Interviewer: The target is a bacterial ASCH domain-containing protein: MQILHLTVKKKWFDMISSGEKTEEYREMKPYWRRRLDDLGTEYDAVKFRNGYRHDAPTVTVKLEGVFVGVGRKEWGAPNERVYILRLGEIYGASNKQAH

The starting binder is a nanobody: QVQLAESGGGLVQPGGSLRLSCSASGGTKFINAMGWYRQAPGKQRELVASIDFFNGDETNYADSVKGRFTISRDNVEKRVYLEMNNLKPEDTAVYYCNAIRIITQYWGQGTQVTVSS

Where do they meet?

Designer: With each chain numbered sequentially, the binder's CDR loops cover the target's strand from Leu63 to Phe67 and an acidic patch around Asp37 and Glu42. All structures are computed, as is every verdict on whether binding rises, falls or holds. Each step modifies the incumbent, the best design so far.

Interviewer: Take N32W, F54D and I102H. Asn32 in CDR1 hydrogen-bonds to the target's Val66 backbone, Phe54 in CDR2 lies against target Phe67 and Arg86, and Ile102 in CDR3 against target Leu36, Asp37, Val66 and Tyr83. Is this a predicted improvement?

Designer: No, a large step backward, with no reliable pose. Polar groups may suit those largely hydrophobic surfaces poorly, but the replacements cannot be judged separately.

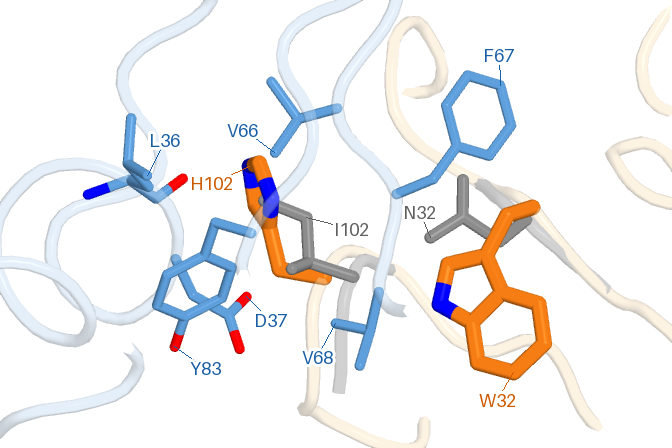
I102H and N32W laid onto the earlier pose near target Val66, Phe67 and Tyr83, with old side chains gray, new ones orange and target residues blue. Only one of the repeated predictions is pictured each time, with dashes for its possible hydrogen bonds; some don't hold up in repeat predictions, and the text doesn't count them.

Interviewer: I102S comes with T104D, where threonine hydrogen-bonds to target Asp37. Do they disrupt association?

Designer: Yes, severely, by prediction, and the pose is uncertain. Serine probably offers too little hydrophobic surface, and aspartate may repel target Asp37.

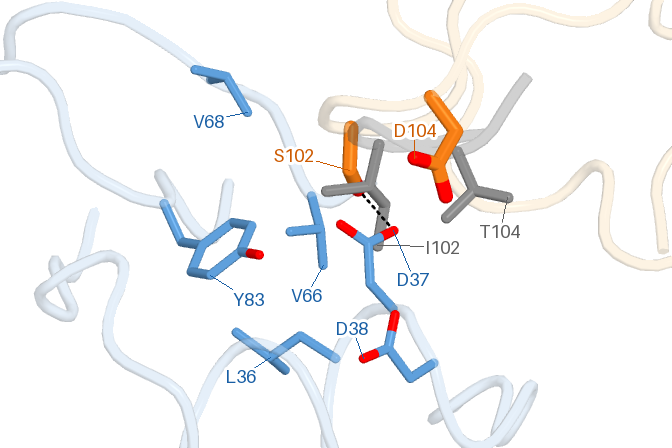
I102S and T104D near target Leu36, Asp37 and Val66.

Interviewer: Next are G27P, R101L and I102T. Gly27 grazes target Glu42, while Arg101 forms salt bridges with target Asp37 and Glu42. Would dropping this variant mean missing a better binder?

Designer: No, predicted binding declines sharply. No pose is dependable, so lost charge pairing and a more polar position 102 are only suspects.

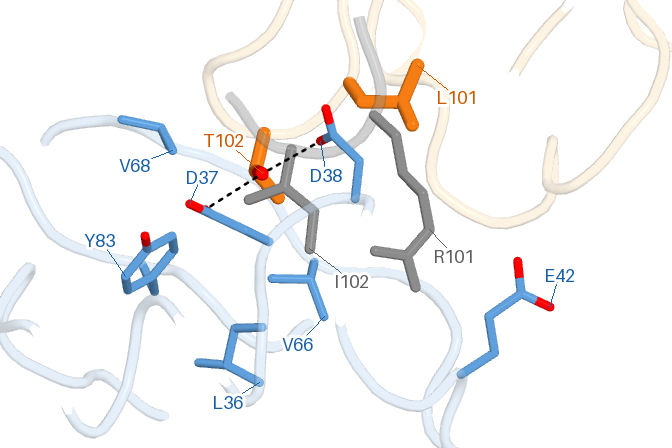
I102T and R101L near target Asp37, Glu42 and Val66.

Interviewer: How would binding shift with T28Y, K29M and N32Y in CDR1? Thr28 brushes target Glu42, and Lys29 hydrogen-bonds to the target's Tyr43 and Leu63 backbone.

Designer: It is predicted to weaken greatly, with no convincing pose. Methionine cannot donate lysine's side-chain hydrogen bonds, which may contribute.

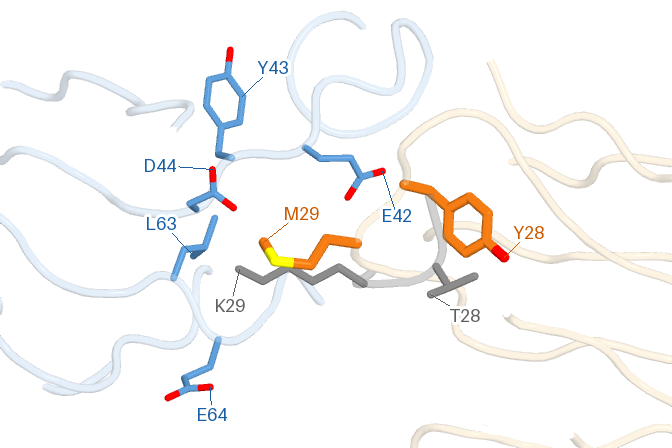
K29M and T28Y near target Glu42, Tyr43 and Leu63.

Interviewer: R101Y alone removes the arginine facing the target's acidic patch. Does it bind less well?

Designer: Yes, plainly less well in the prediction, and the pose is unresolved. In this starting design, tyrosine apparently cannot replace arginine's polar contacts.

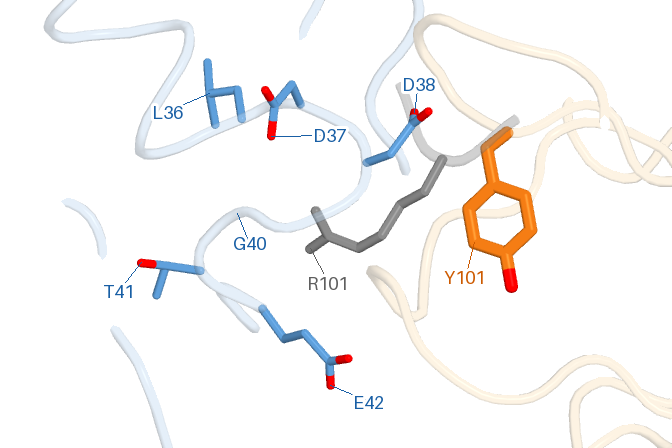
R101Y near target Asp37, Gly40 and Glu42.

Interviewer: Do G27L and R101V, both at residues touching target Glu42, improve complementarity?

Designer: No, computed binding is far worse. Without a trustworthy pose, I cannot separate the lost charge from the lost glycine flexibility.

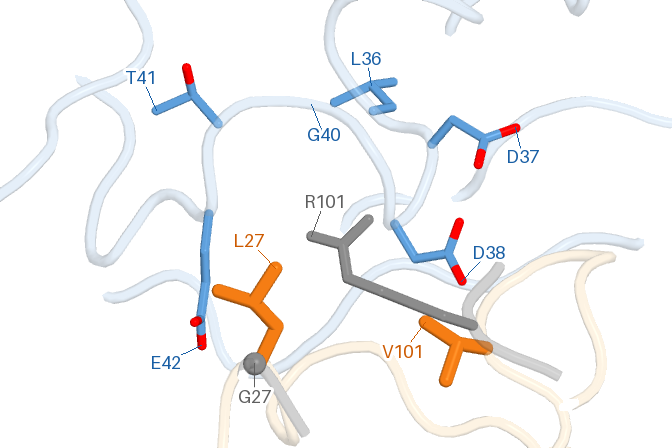
R101V and G27L near target Asp37 and Glu42.

Interviewer: Consider F30Y, N55R and E58T. Phe30 rests on target Leu63, Gly65 and Val66, while Asn55 and Glu58 in CDR2 make no lasting contact. Is this predicted to beat the incumbent?

Designer: Yes, by a large margin, and all three carry forward. Tyr30 keeps the ring's contacts, adds target Glu42 and hydrogen-bonds to the target's Tyr43 backbone. Arg55 forms a salt bridge with target Glu23 and bonds to the target's Val70 backbone, despite the like charge of target Arg72 nearby. Thr58 makes no steady contact. The new polar links probably help, though this step cannot divide the credit.

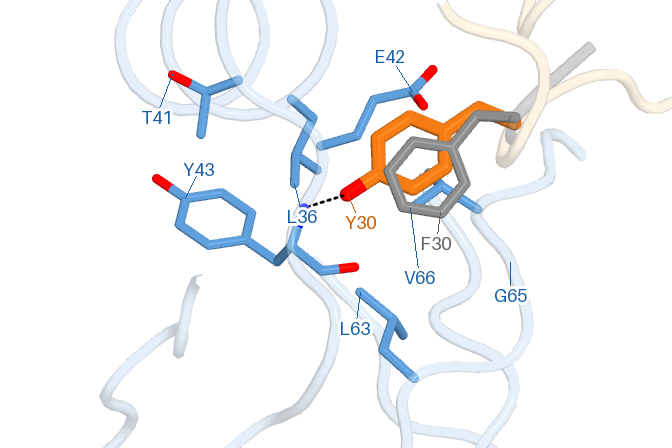
F30Y near target Glu42, Tyr43, Leu63 and Val66.

Interviewer: Y30R, R55Q and I102P alter that tyrosine, that arginine and the isoleucine against target Val66 and Tyr83. Is association disrupted?

Designer: Yes, the prediction is far worse, with no settled pose. Losing a ring and a salt bridge while constraining CDR3 offers several possible causes.

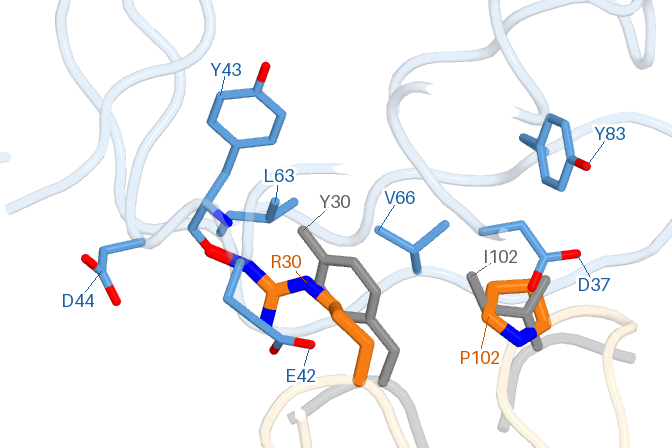
Y30R and I102P near target Tyr43, Val66 and Tyr83.

Interviewer: Then come K29N, N32Y and F54Y. Lys29 bonds to the target's Leu63 backbone, and Asn32 and Phe54 both touch target Phe67. Would I miss a better binder by skipping them?

Designer: No, predicted binding falls steeply and the pose is unclear. Asparagine may be too short at 29, or tyrosine too bulky at 32.

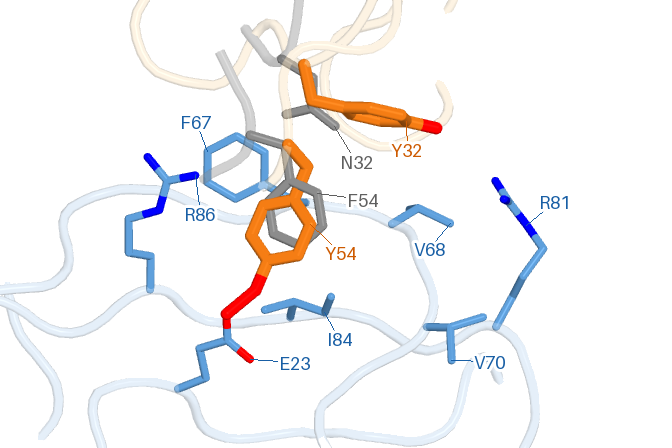
F54Y and N32Y near target Phe67, Val68 and Ile84.

Interviewer: In CDR2, Phe53's backbone hydrogen-bonds to target Arg86, which Gly56 only skims. How would F53L and G56D shift binding?

Designer: It is expected to weaken. Neither new residue holds a contact, and Arg55 loses its bond to target Val70. Since a backbone bond disappears, I suspect altered loop shape.

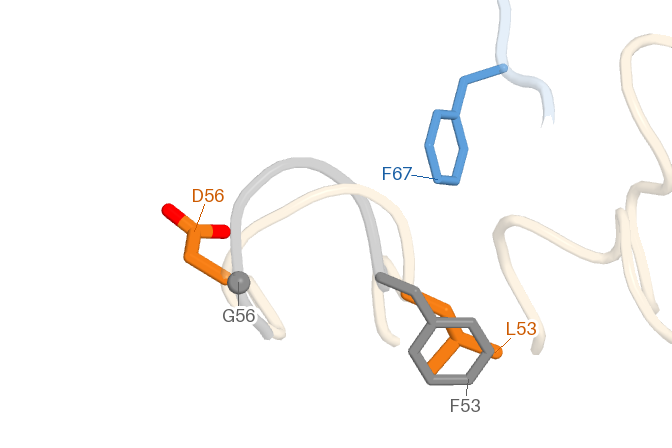
F53L and G56D near target Phe67.

Interviewer: What about G56S, R101G and Y106F? Gly56 skims target Arg86, Arg101 now pairs with target Glu42, and Tyr106 has no steady partner. Is binding poorer?

Designer: No, it is predicted to be about equal, so the incumbent stays. Gly101 and Phe106 only graze target Asp38, and Ser56 holds no contact. Lys29 gains a salt bridge with target Asp44, perhaps compensating. Arg101 thus looks dispensable in this combination.

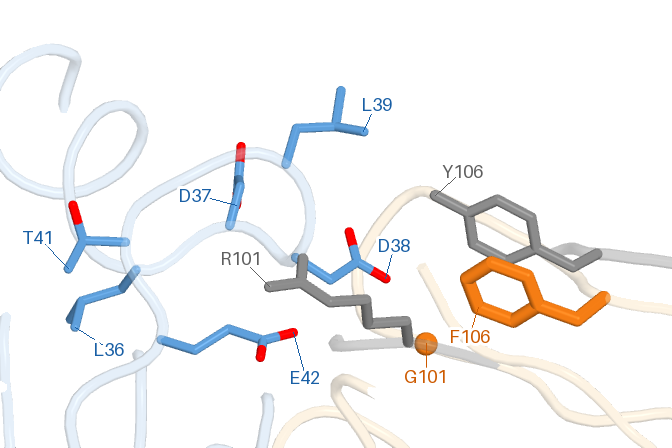
R101G and Y106F near target Asp37, Asp38 and Glu42.

Interviewer: Y30F removes the hydroxyl bonding to target Tyr43, and I102L reshapes the side chain against target Asp37, Val66 and Tyr83. Does complementarity improve?

Designer: Yes, predicted binding improves, and both carry forward. Phe30 keeps the ring's packing, while Leu102 additionally reaches target Leu36, Phe67 and Val68. Asn32 gains a bond to the target's Val68 backbone. Leucine branches farther from the main chain than isoleucine, which may fit this hydrophobic patch better.

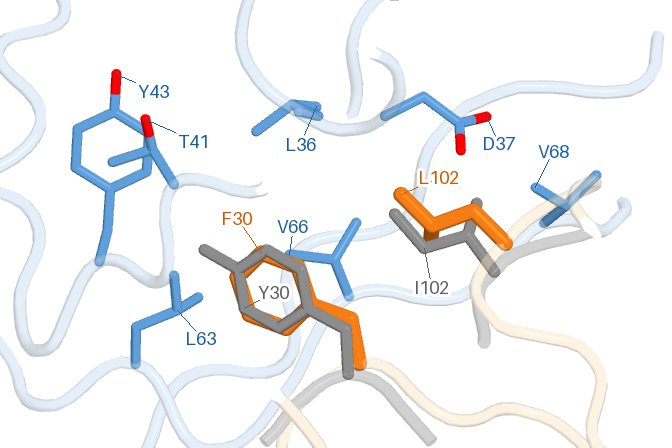
Y30F and I102L near target Leu36, Tyr43, Val66 and Val68.

Interviewer: Ile31 in CDR1 scarcely touches target Phe67. Is I31F a predicted improvement?

Designer: No, a large step backward. Phe31 makes just as little contact, so its own contacts explain nothing. Lys29 loses its bonds to target Tyr43 and Leu63, suggesting that the ring disturbs the loop.

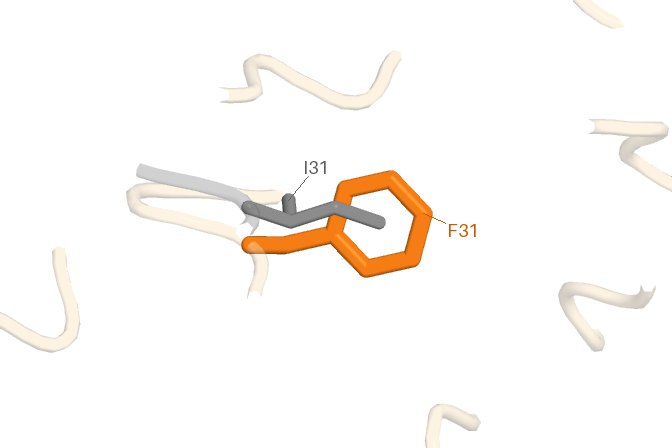
I31F, with no target residue close enough to be drawn.

Interviewer: Now F30G, R55S and R101Y. The old residues respectively cover target Leu63 and Val66, pair with target Glu23, and pair with target Glu42. Is association disrupted?

Designer: Yes, it is predicted to be weaker. Gly30 and Tyr101 only brush the target, and Ser55 has no lasting contact. Lost packing and lost salt bridges could each contribute.

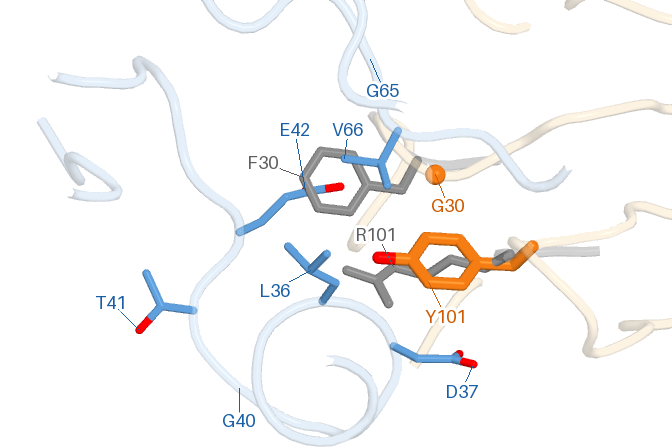
F30G and R101Y near target Asp37, Glu42 and Val66.

Interviewer: F30Y alone puts a hydroxyl on the ring lying against target Glu42, Leu63, Gly65 and Val66. Would dropping it mean missing a better binder?

Designer: Yes, it is predicted to bind better and becomes the incumbent. Tyr30 keeps that packing and regains the bond to the target's Tyr43 backbone, the likely benefit. This design differs from the earlier Tyr30 incumbent only by I102L, so leucine earns the credit for the previous gain.

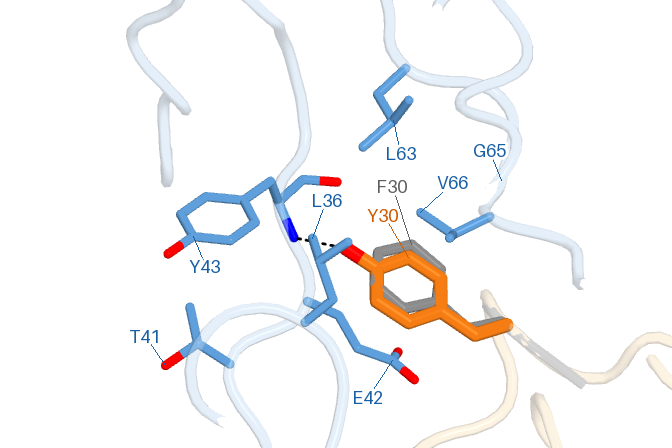
F30Y near target Tyr43, Leu63, Gly65 and Val66.

Interviewer: How would G27K, N32W and L102F shift binding? Gly27 grazes target Glu42, Asn32 bonds to the target's Val66 and Val68 backbone, and Leu102 nestles against target Val66, Phe67, Val68 and Tyr83.

Designer: It would weaken greatly, by prediction. Lys27 bonds to the target's Gly40 backbone, but Trp32 keeps only its packing on target Phe67, and Phe102 trades target Phe67 and Val68 for Arg33 and Leu36. Added bulk probably cannot make up for asparagine's hydrogen bonds.

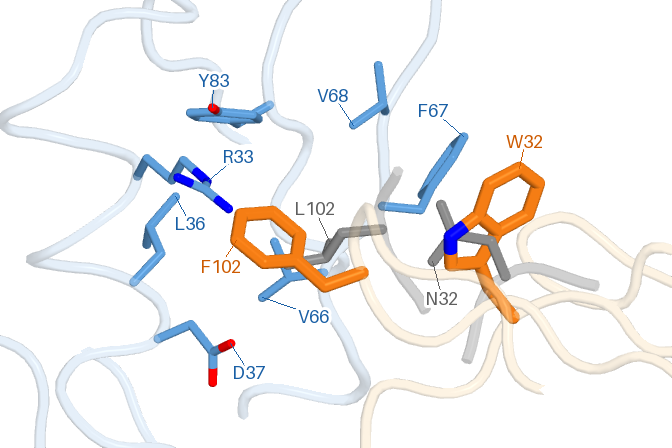
L102F and N32W near target Arg33, Val66, Phe67 and Val68.

Interviewer: Y30R alone replaces the ring spanning target Glu42, Leu63, Gly65 and Val66. Does it bind less well?

Designer: Yes, far less well in the model. Arg30 bonds to the target's backbone at Leu36, Asp38 and Thr41, but of the old packing only target Val66 remains. Those bonds apparently cannot substitute for a flat ring, even beside an acidic patch.

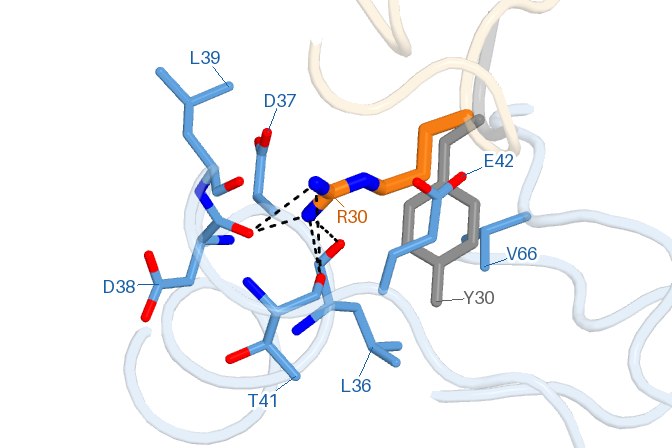
Y30R near target Leu36, Asp38, Thr41 and Val66.

Interviewer: Does L102F alone improve complementarity where leucine meets target Val66, Phe67, Val68 and Tyr83?

Designer: No, predicted binding worsens. Phe102 gains target Leu36 but loses target Phe67, and Lys29 loses its links to target Tyr43, Asp44 and Glu64. The larger ring may nudge the binder out of position.

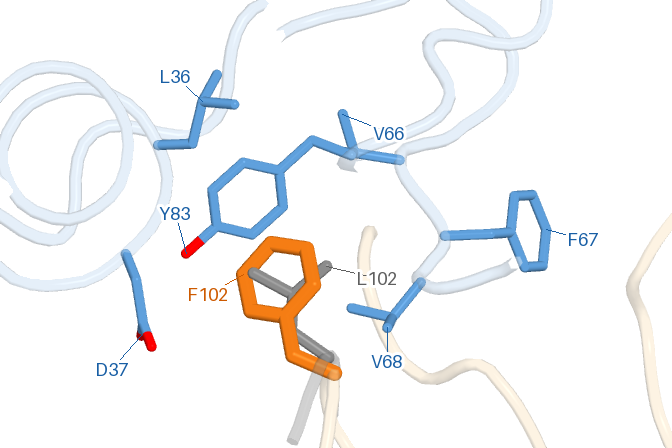
L102F near target Leu36, Val66, Phe67 and Tyr83.

Interviewer: Which design is best overall?

Designer: The one carrying F30Y, N55R, E58T and I102L, predicted to bind far better than the start, with a confidently modelled interface: QVQLAESGGGLVQPGGSLRLSCSASGGTKYINAMGWYRQAPGKQRELVASIDFFRGDTTNYADSVKGRFTISRDNVEKRVYLEMNNLKPEDTAVYYCNAIRLITQYWGQGTQVTVSS

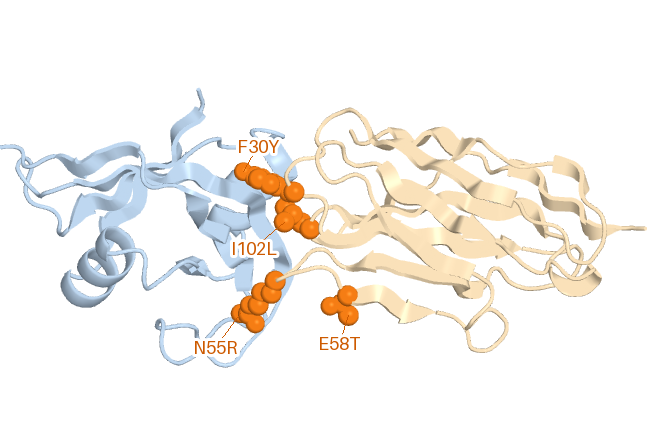
The whole final complex, with the target pale blue, the binder pale orange and side chains that differ from the start as orange spheres.

Interviewer: What does this target want from a binder?

Designer: The predictions favor close packing on its strand from Leu63 to Val68, with hydrogen bonds to exposed backbone. Binder position 30 needs a ring, preferably tyrosine, whose hydroxyl can reach target Tyr43. Position 102 favors leucine over isoleucine or phenylalanine. Those preferences are the best isolated.

The modelled interface also rests on Lys29 reaching target Tyr43, Asp44 and Leu63, Asn32 bonding to target Val66 and Val68, Phe54 against target Phe67 and Ile84, and Arg55 pairing with target Glu23, though none was replaced alone. Arg101 suits target Asp37 and Glu42, yet one combination tolerates glycine there. Thr58 has no demonstrated role.

The predictions argue against arginine at 30, phenylalanine at 31 and tyrosine at 101. With less certainty, since they come only in combinations, they also disfavor large rings at 32 and polar residues or proline at 102.